Designing a minibinder for a DUF4926 domain-containing protein

The target is a bacterial DUF4926 domain-containing protein.

Target sequence: MNEDIHLLDVVALTENIPDRGLLRGQVGTVVESLGPDVFEVEFVDNDGRTYATVPLKKHQLLVLHYQPA

Starting binder sequence: MMSAAAREARRKELIRAFFQRAGESFNDFLRARGEPESSLFAELEEYYVTGDSSDEEVLDTADAGIAMMARLGMNTRLVRLLRGALERQLAKLR

Predicted starting complex, target first:
């Protein structure tokens, strides 16, 4: 069951966030719950540097799960 | 400024979350192979949440777990993302 979003879930954006320069499909990690429908999400570049930390609503996020190799 | 008690509560929350997410991923891998679920990460969660281990000890255990997953043939990309996030969030509390 993956309807709920939890701390340290890895998530993808379901839509663009143009005023933050974020694109659908970009991957981040939930670093805080700010409310029942709102989560603080950290986006890092390939060097491991944080380039955005953004409050996002549940419908803007898709939880990613392990996939077999 | 967070109190020491609040920092420790947040620290334990992060450690718990890491082992829970890592355990979910590991058990997804095991189920895909037709193997029974493992309680290893739940046991590690309890150990590190109820103890007084340093951040370094927690992260060393996370790295050992990732190495074990890799030796078993698991794709560890998701868990490595979790490990990076854990380290960065713990660093903010120091």
């Amino acid at each position: 069951m993956n309807e709920d979003i939890h701390l340290l879930d890895v998530v993808a954006l379901t839509e663009n966030i143009p005023d933050r320069g974020l694109l659908r499909g970009q991957v981040g990690t939930v670093v805080e719950s700010l409310g029942p429908d709102v989560f603080e999400v950290e986006f890092v570049d390939n060097d491991g540097r944080t380039y955005a930390t953004v409050p996002l609503k549940k419908h803007q996020l898709l939880v990613l799960h392990y996939q077999p190799a | 400024m967070m109190s020491a008690a609040a920092r420790e509560a947040r620290r334990k929350e992060l450690i718990r979350a890491f082992f829970q997410r890592a355990g979910e991923s590991f058990n997804d891998f095991l189920r895909a192979r037709g193997e029974p679920e493992s309680s290893l990460f739940a046991e590690l969660e309890e150990y590190y949440v109820t103890g007084d281990s340093s951040d370094e000890e927690v992260l060393d255990t996370a790295d050992a777990g990732i190495a074990m997953m890799a030796r078993l043939g698991m794709n560890t990309r998701l868990v490595r993302l979790l490990r990076g996030a854990l380290e960065r969030q713990l660093a903010k509390l120091r």

Every structure and every effect on binding described here comes from computation, not from measurement.

1. Problem: How would you sum up the consequence for binding of lysine in place of the binder's Tyr47? Solution: Predicted binding is enhanced, and this becomes the best design so far. Position 47 lies in helix 2, where neither tyrosine nor lysine makes a lasting contact with the target. The mutation trades an aromatic ring for a flexible, positively charged side chain, but the contacts do not explain the gain.

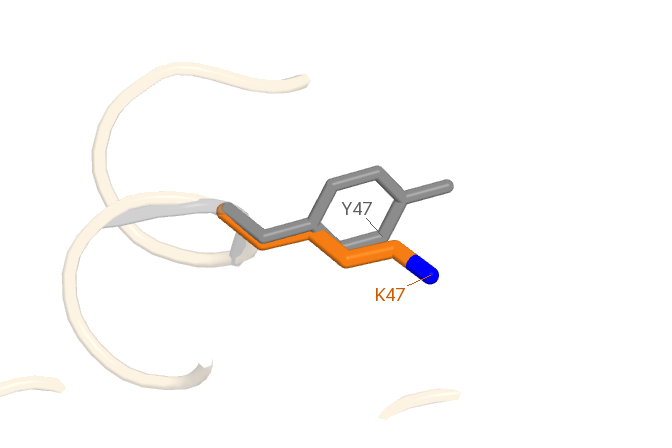
Lysine in place of binder Tyr47, with the old side chain gray and the new one orange; target residues, blue in close-ups, are too distant to appear here. Only one of the repeated predictions is pictured each time, with dashes for its possible hydrogen bonds; the discussion ignores those that don't recur across predictions.

2. Problem: Frankly, is aspartate in place of the binder's Asn75 bad news for binding? Solution: No, the prediction is neutral, and the best design so far keeps asparagine. This loop residue only grazes the target's Tyr66, before and after. The two side chains are similar in shape, and the added negative charge seems to matter little at so light a contact.

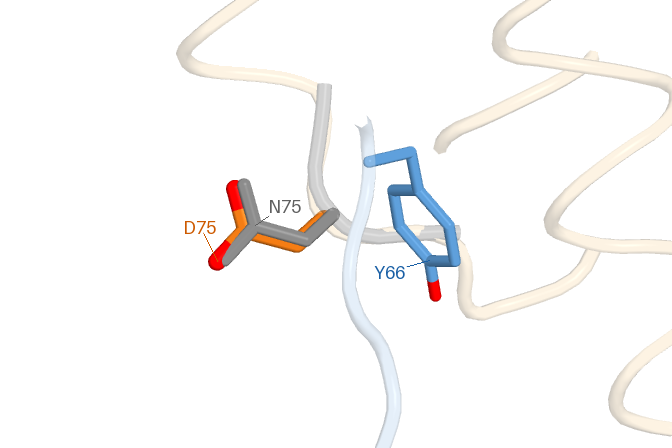
Aspartate in place of binder Asn75, beside target Tyr66.

3. Problem: What is the net effect when the best design so far takes tyrosine in place of Arg88? Solution: A large net loss in predicted binding, so arginine stays. From helix 4, Arg88 lies against the target's Glu42 and forms a salt bridge with it. Tyrosine meets the target's Glu42 and Thr50, but has no positive charge to offer, which probably accounts for much of the loss. The binder's Leu78 and Leu81 also lose contact with the target's Leu64 and Val10, respectively.

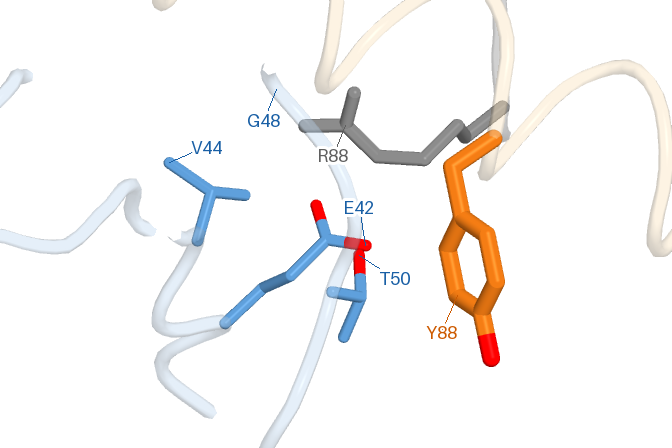
Tyrosine in place of binder Arg88, with target Glu42, Val44, Gly48 and Thr50.

4. Problem: A colleague thinks that tyrosine in place of the binder's Arg10 weakens binding. Do you agree? Solution: The prediction does, by a wide margin, and the mutation is dropped. Arg10, in helix 1, forms a hydrogen bond to the backbone of the target's Val31. So does tyrosine, so that bond alone cannot explain the difference. Arginine's charge may suit the nearby Glu32 of the target, although no salt bridge is seen.

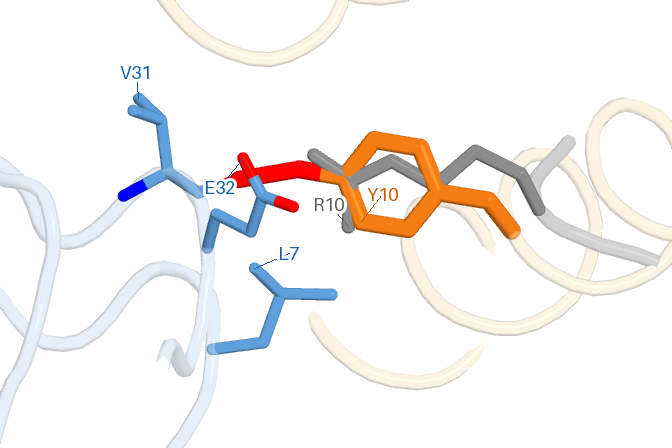
Tyrosine in place of binder Arg10, with target Leu7, Val31 and Glu32.

5. Problem: In brief, what follows from valine in place of the binder's Arg10? Solution: Predicted binding is greatly reduced, and arginine remains. Valine's short hydrocarbon side chain cannot form the hydrogen bond to the target's Val31 backbone, and it finds no steady partner instead. Giving up reach, charge and hydrogen bonding with nothing in return is the likely cost.

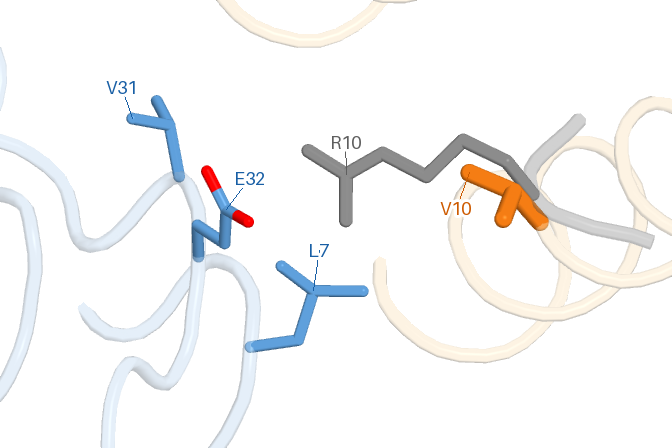
Valine in place of binder Arg10, with target Leu7, Val31 and Glu32.

6. Problem: Is tryptophan in place of the binder's Phe18 bad news? Solution: No, computed binding is about the same, and phenylalanine is retained. Phe18, in helix 1, just brushes the target's Leu8, whereas the larger tryptophan ring rests against it. Meanwhile, the binder's Ala32 loses its contact with the target's Pro68, so a local gain may be offset elsewhere.

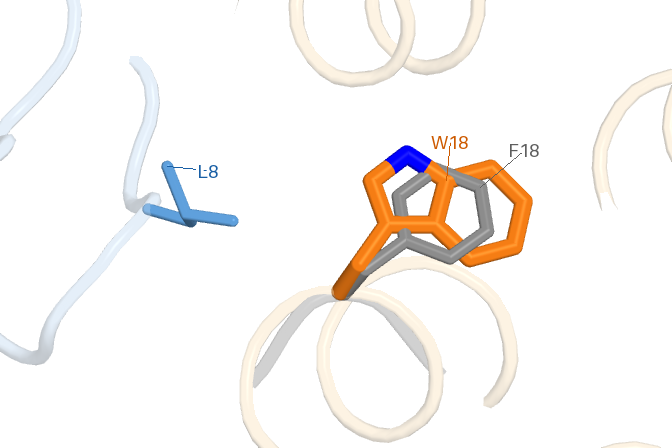
Tryptophan in place of binder Phe18, beside target Leu8.

7. Problem: What is the net effect of asparagine in place of the binder's Gln89? Solution: A net loss in modelled binding, so glutamine stays. Both amides touch the target's Val31 from helix 4, but asparagine is one carbon shorter. Around the target's Glu42, the binder's Lys92 gains a salt bridge while its Arg88 loses close packing. The longer glutamine may support a better arrangement of this end of the helix.

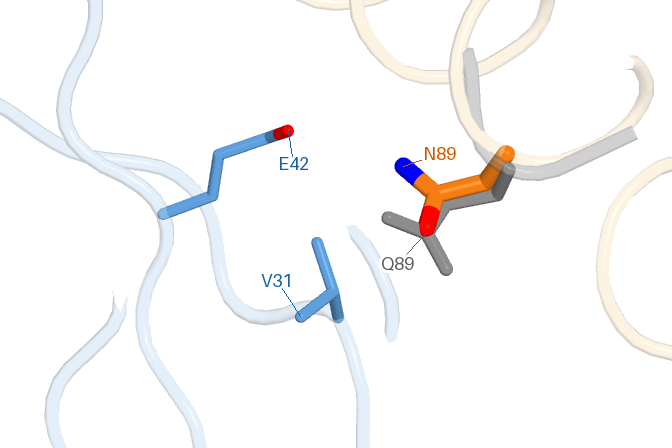
Asparagine in place of binder Gln89, with target Val31 and Glu42.

8. Problem: Is it true, as a colleague supposes, that the binder does more poorly with tryptophan in place of Arg10? Solution: Yes, predicted binding is weaker, and the mutation is set aside. Tryptophan gives up the hydrogen bond to the target's Val31 and leans on the target's Leu7, which loses its contact with the binder's Glu13. The new hydrophobic contact may be why the penalty is smaller than with tyrosine or valine. All three replacements lack arginine's charge, and none matches it.

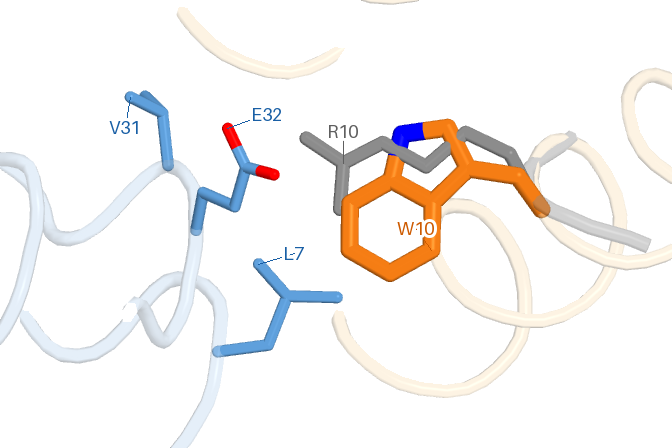
Tryptophan in place of binder Arg10, with target Leu7, Val31 and Glu32.

9. Problem: How would you sum up a binder with alanine in place of Met74 and aspartate in place of Asn75? Solution: Computed binding is sharply reduced, and the pair is discarded. In the binder's loop, Met74 lies against the target's Tyr66. Alanine loses that contact, although Asp75 now meets the ring. The binder's Leu78 and Leu81 also part from the target's Leu64 and Val10. Since aspartate alone is neutral in round 2, the likely cause is the loss of methionine, whose flexible, sulfur-containing chain suits aromatic rings.

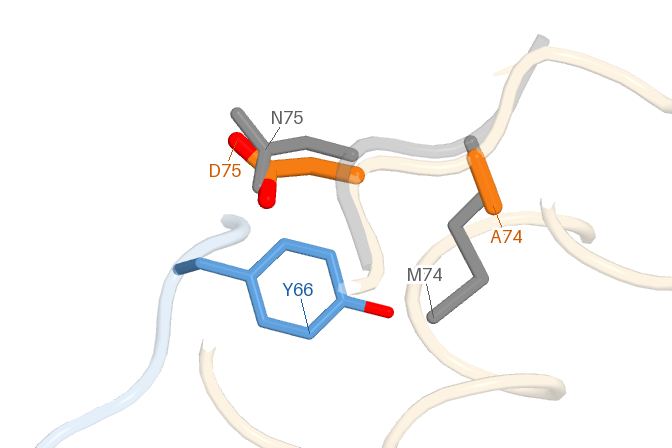
Alanine and aspartate in place of binder Met74 and Asn75, beside target Tyr66.

10. Problem: Plainly put, is phenylalanine in place of the binder's Leu86 bad news? Solution: No, good news: predicted binding rises, and Phe86 joins Lys47 in the best design so far. Leucine at this helix 4 position has no steady hold on the target, while phenylalanine reaches the target's Leu8. Covering that hydrophobic strand residue with a broad ring plausibly outweighs the packing lost between the binder's Leu82 and the target's Val10.

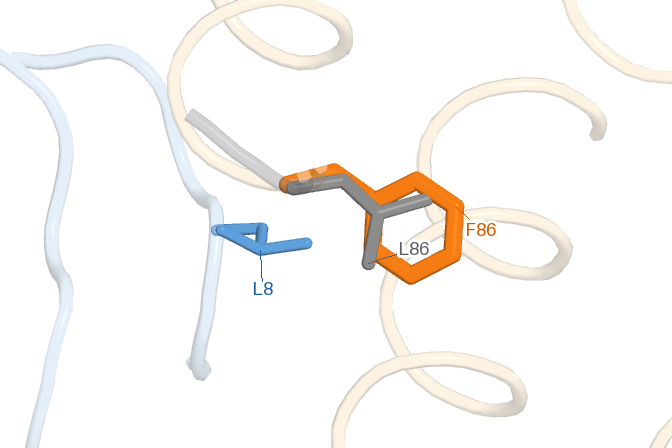
Phenylalanine in place of binder Leu86, beside target Leu8.

11. Problem: On balance, what happens when the best design so far takes aspartate in place of Leu78? Solution: A net loss of binding is predicted, and leucine is kept. Leu78, in helix 4, nestles against the target's Val10, Leu64 and His65, of which aspartate keeps only Val10. That valine also regains the binder's Leu82 as a partner while losing its Leu81. A short, charged side chain is costly to remove from water and probably suits this largely hydrophobic patch poorly.

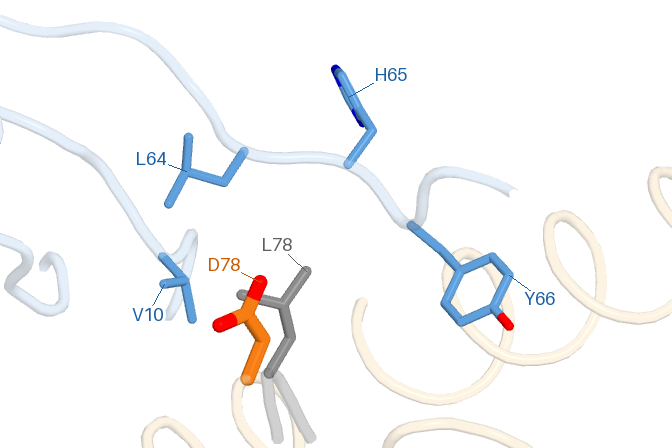
Aspartate in place of binder Leu78, with target Val10, Leu64, His65 and Tyr66.

12. Problem: A colleague expects a poorer binder from aspartate in place of Asn75 together with alanine in place of Leu82. What is your opinion? Solution: It is predicted to bind more strongly, and both mutations are carried forward. Asp75 skims the target's Tyr66, as asparagine does. Leu82 lightly touches the target's Leu8 and Val10, and alanine keeps those faint contacts while adding another with the target's Thr29. Round 2 points toward alanine as the cause, but it uses an earlier design, and contacts this light do not settle the matter.

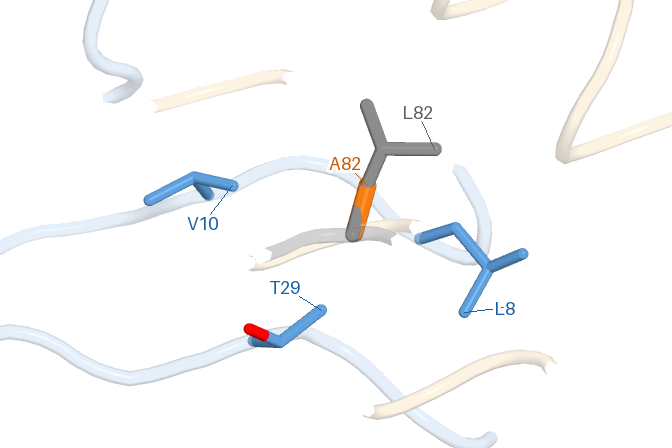
Alanine in place of binder Leu82, with target Leu8, Val10 and Thr29.

13. Problem: What comes of isoleucine in place of the binder's Ala82? Solution: Predicted binding is essentially unaltered, so alanine stays. Isoleucine sits more firmly against the target's Leu8 and Val10, yet gains nothing. Because it is as large as leucine, the previous round is unlikely to mean simply that smaller is better here. Side-chain shape may matter more than size.

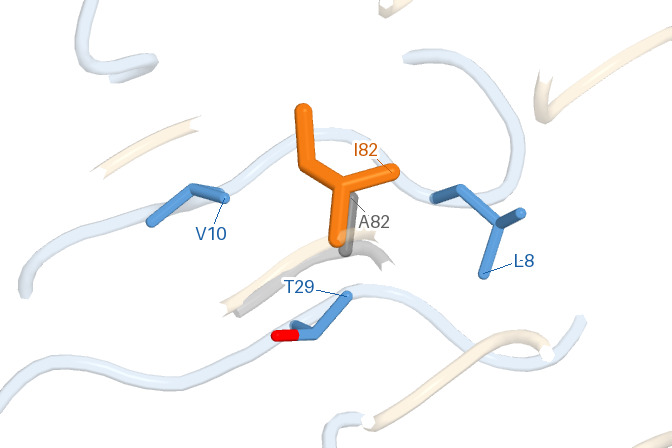
Isoleucine in place of binder Ala82, with target Leu8, Val10 and Thr29.

14. Problem: Is it bad news if the binder has asparagine in place of Ala17 and methionine in place of Asp75? Solution: Yes, modelled binding suffers, and neither is kept. Ala17, in helix 1, fits against the target's Leu7 and Leu8, while asparagine holds only Leu7. Met75 settles against the target's Tyr66, but the binder's Asp28 loses contact with that ring. A polar amide may be unwelcome beside two leucines, though neither mutation is tested alone.

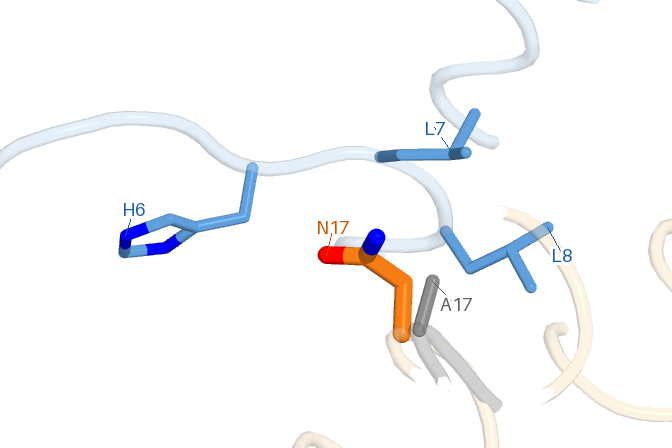
Asparagine in place of binder Ala17, with target His6, Leu7 and Leu8.

15. Problem: What is the net effect of alanine in place of the binder's Arg88? Solution: A net loss in expected binding, so arginine remains. Alanine scarcely reaches the target's Glu42, and the salt bridge disappears. With tyrosine in round 3, both a large and a small uncharged replacement fall short, which suggests that pairing with this glutamate is what counts.

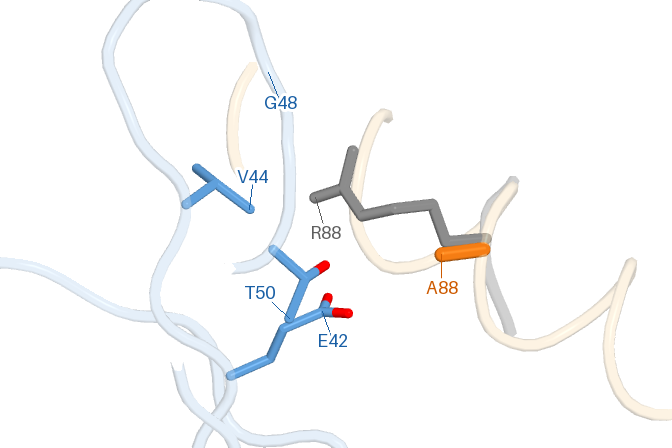
Alanine in place of binder Arg88, with target Glu42, Val44, Gly48 and Thr50.

16. Problem: Does the binder fare worse, as a colleague suggests, with glutamate in place of both Arg21 and Asp75? Solution: Yes, computed binding falls, and the pair is dropped. From helix 1, Arg21 lies across the target's His6, Leu8 and Asp9, forming a hydrogen bond to the Leu7 backbone and a salt bridge with Asp9. Glutamate loses all of this and sets a negative charge beside that aspartate. Glu75 meets the target's Tyr66, while the binder's Asp28 and Met74 lose it. The charge reversal is a plausible cause, but the loop mutation may contribute.

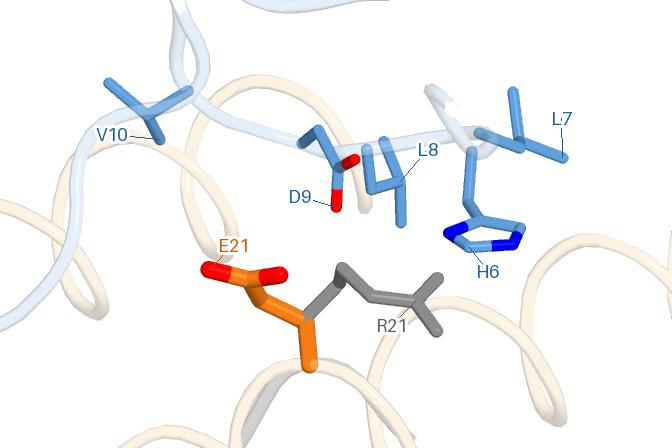
Glutamate in place of binder Arg21, with target His6, Leu7, Leu8, Asp9 and Val10.

17. Problem: How would you summarise leucine in place of the binder's Phe18? Solution: Predicted binding is about unchanged, and phenylalanine stays. Both side chains make only glancing contact with the target's Leu8, and the binder's Arg21 slips off the target's His6 without evident cost. Together with round 6, this suggests that position 18 accepts hydrophobic residues of several sizes.

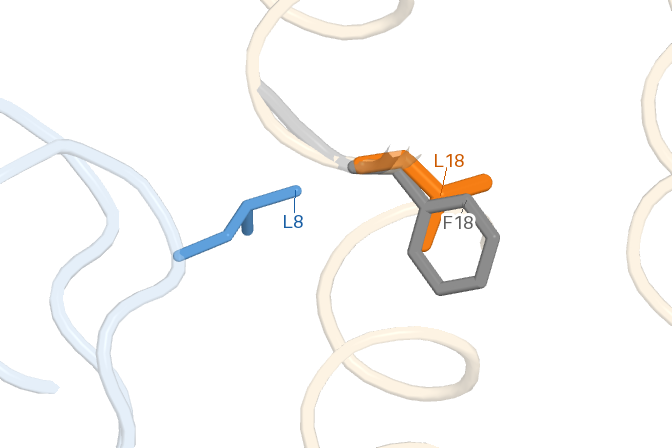
Leucine in place of binder Phe18, beside target Leu8.

The best design overall comes from round 12, with lysine in place of Tyr47, aspartate in place of Asn75, alanine in place of Leu82 and phenylalanine in place of Leu86. It is predicted to bind far better than the starting design, and its interface is modelled with confidence.

Final binder sequence: MMSAAAREARRKELIRAFFQRAGESFNDFLRARGEPESSLFAELEEKYVTGDSSDEEVLDTADAGIAMMARLGMDTRLVRLARGAFERQLAKLR

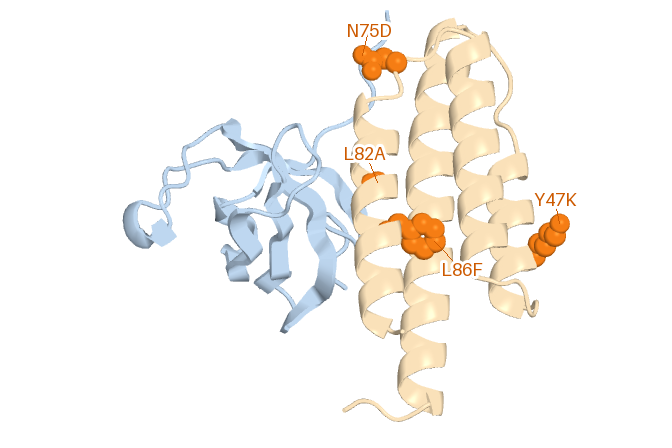
The whole final complex, with the target pale blue, the binder pale orange and the side chains that differ from the start as orange spheres.

What, then, does this target want from a binder? The predictions favor arginine at binder position 10, bonded to the target's Val31 backbone, and at 88, paired with the target's Glu42. They probably favor it at 21 too, opposite the target's Asp9, though that evidence comes from a double mutation.

They also favor hydrophobic cover from the binder: phenylalanine at 86 on the target's Leu8, leucine at 78 on its Val10, Leu64 and His65, methionine at 74 on its Tyr66, and perhaps alanine at 17 against its Leu7 and Leu8. At binder position 89, beside the target's Val31, glutamine is preferred to asparagine. Positions 18 and 82 allow some choice among nonpolar side chains, and lysine at 47 helps for reasons the contacts do not reveal. The predictions argue against stripping charge from the interface arginines, putting an acid on the hydrophobic patch, and assuming that closer packing always brings a gain.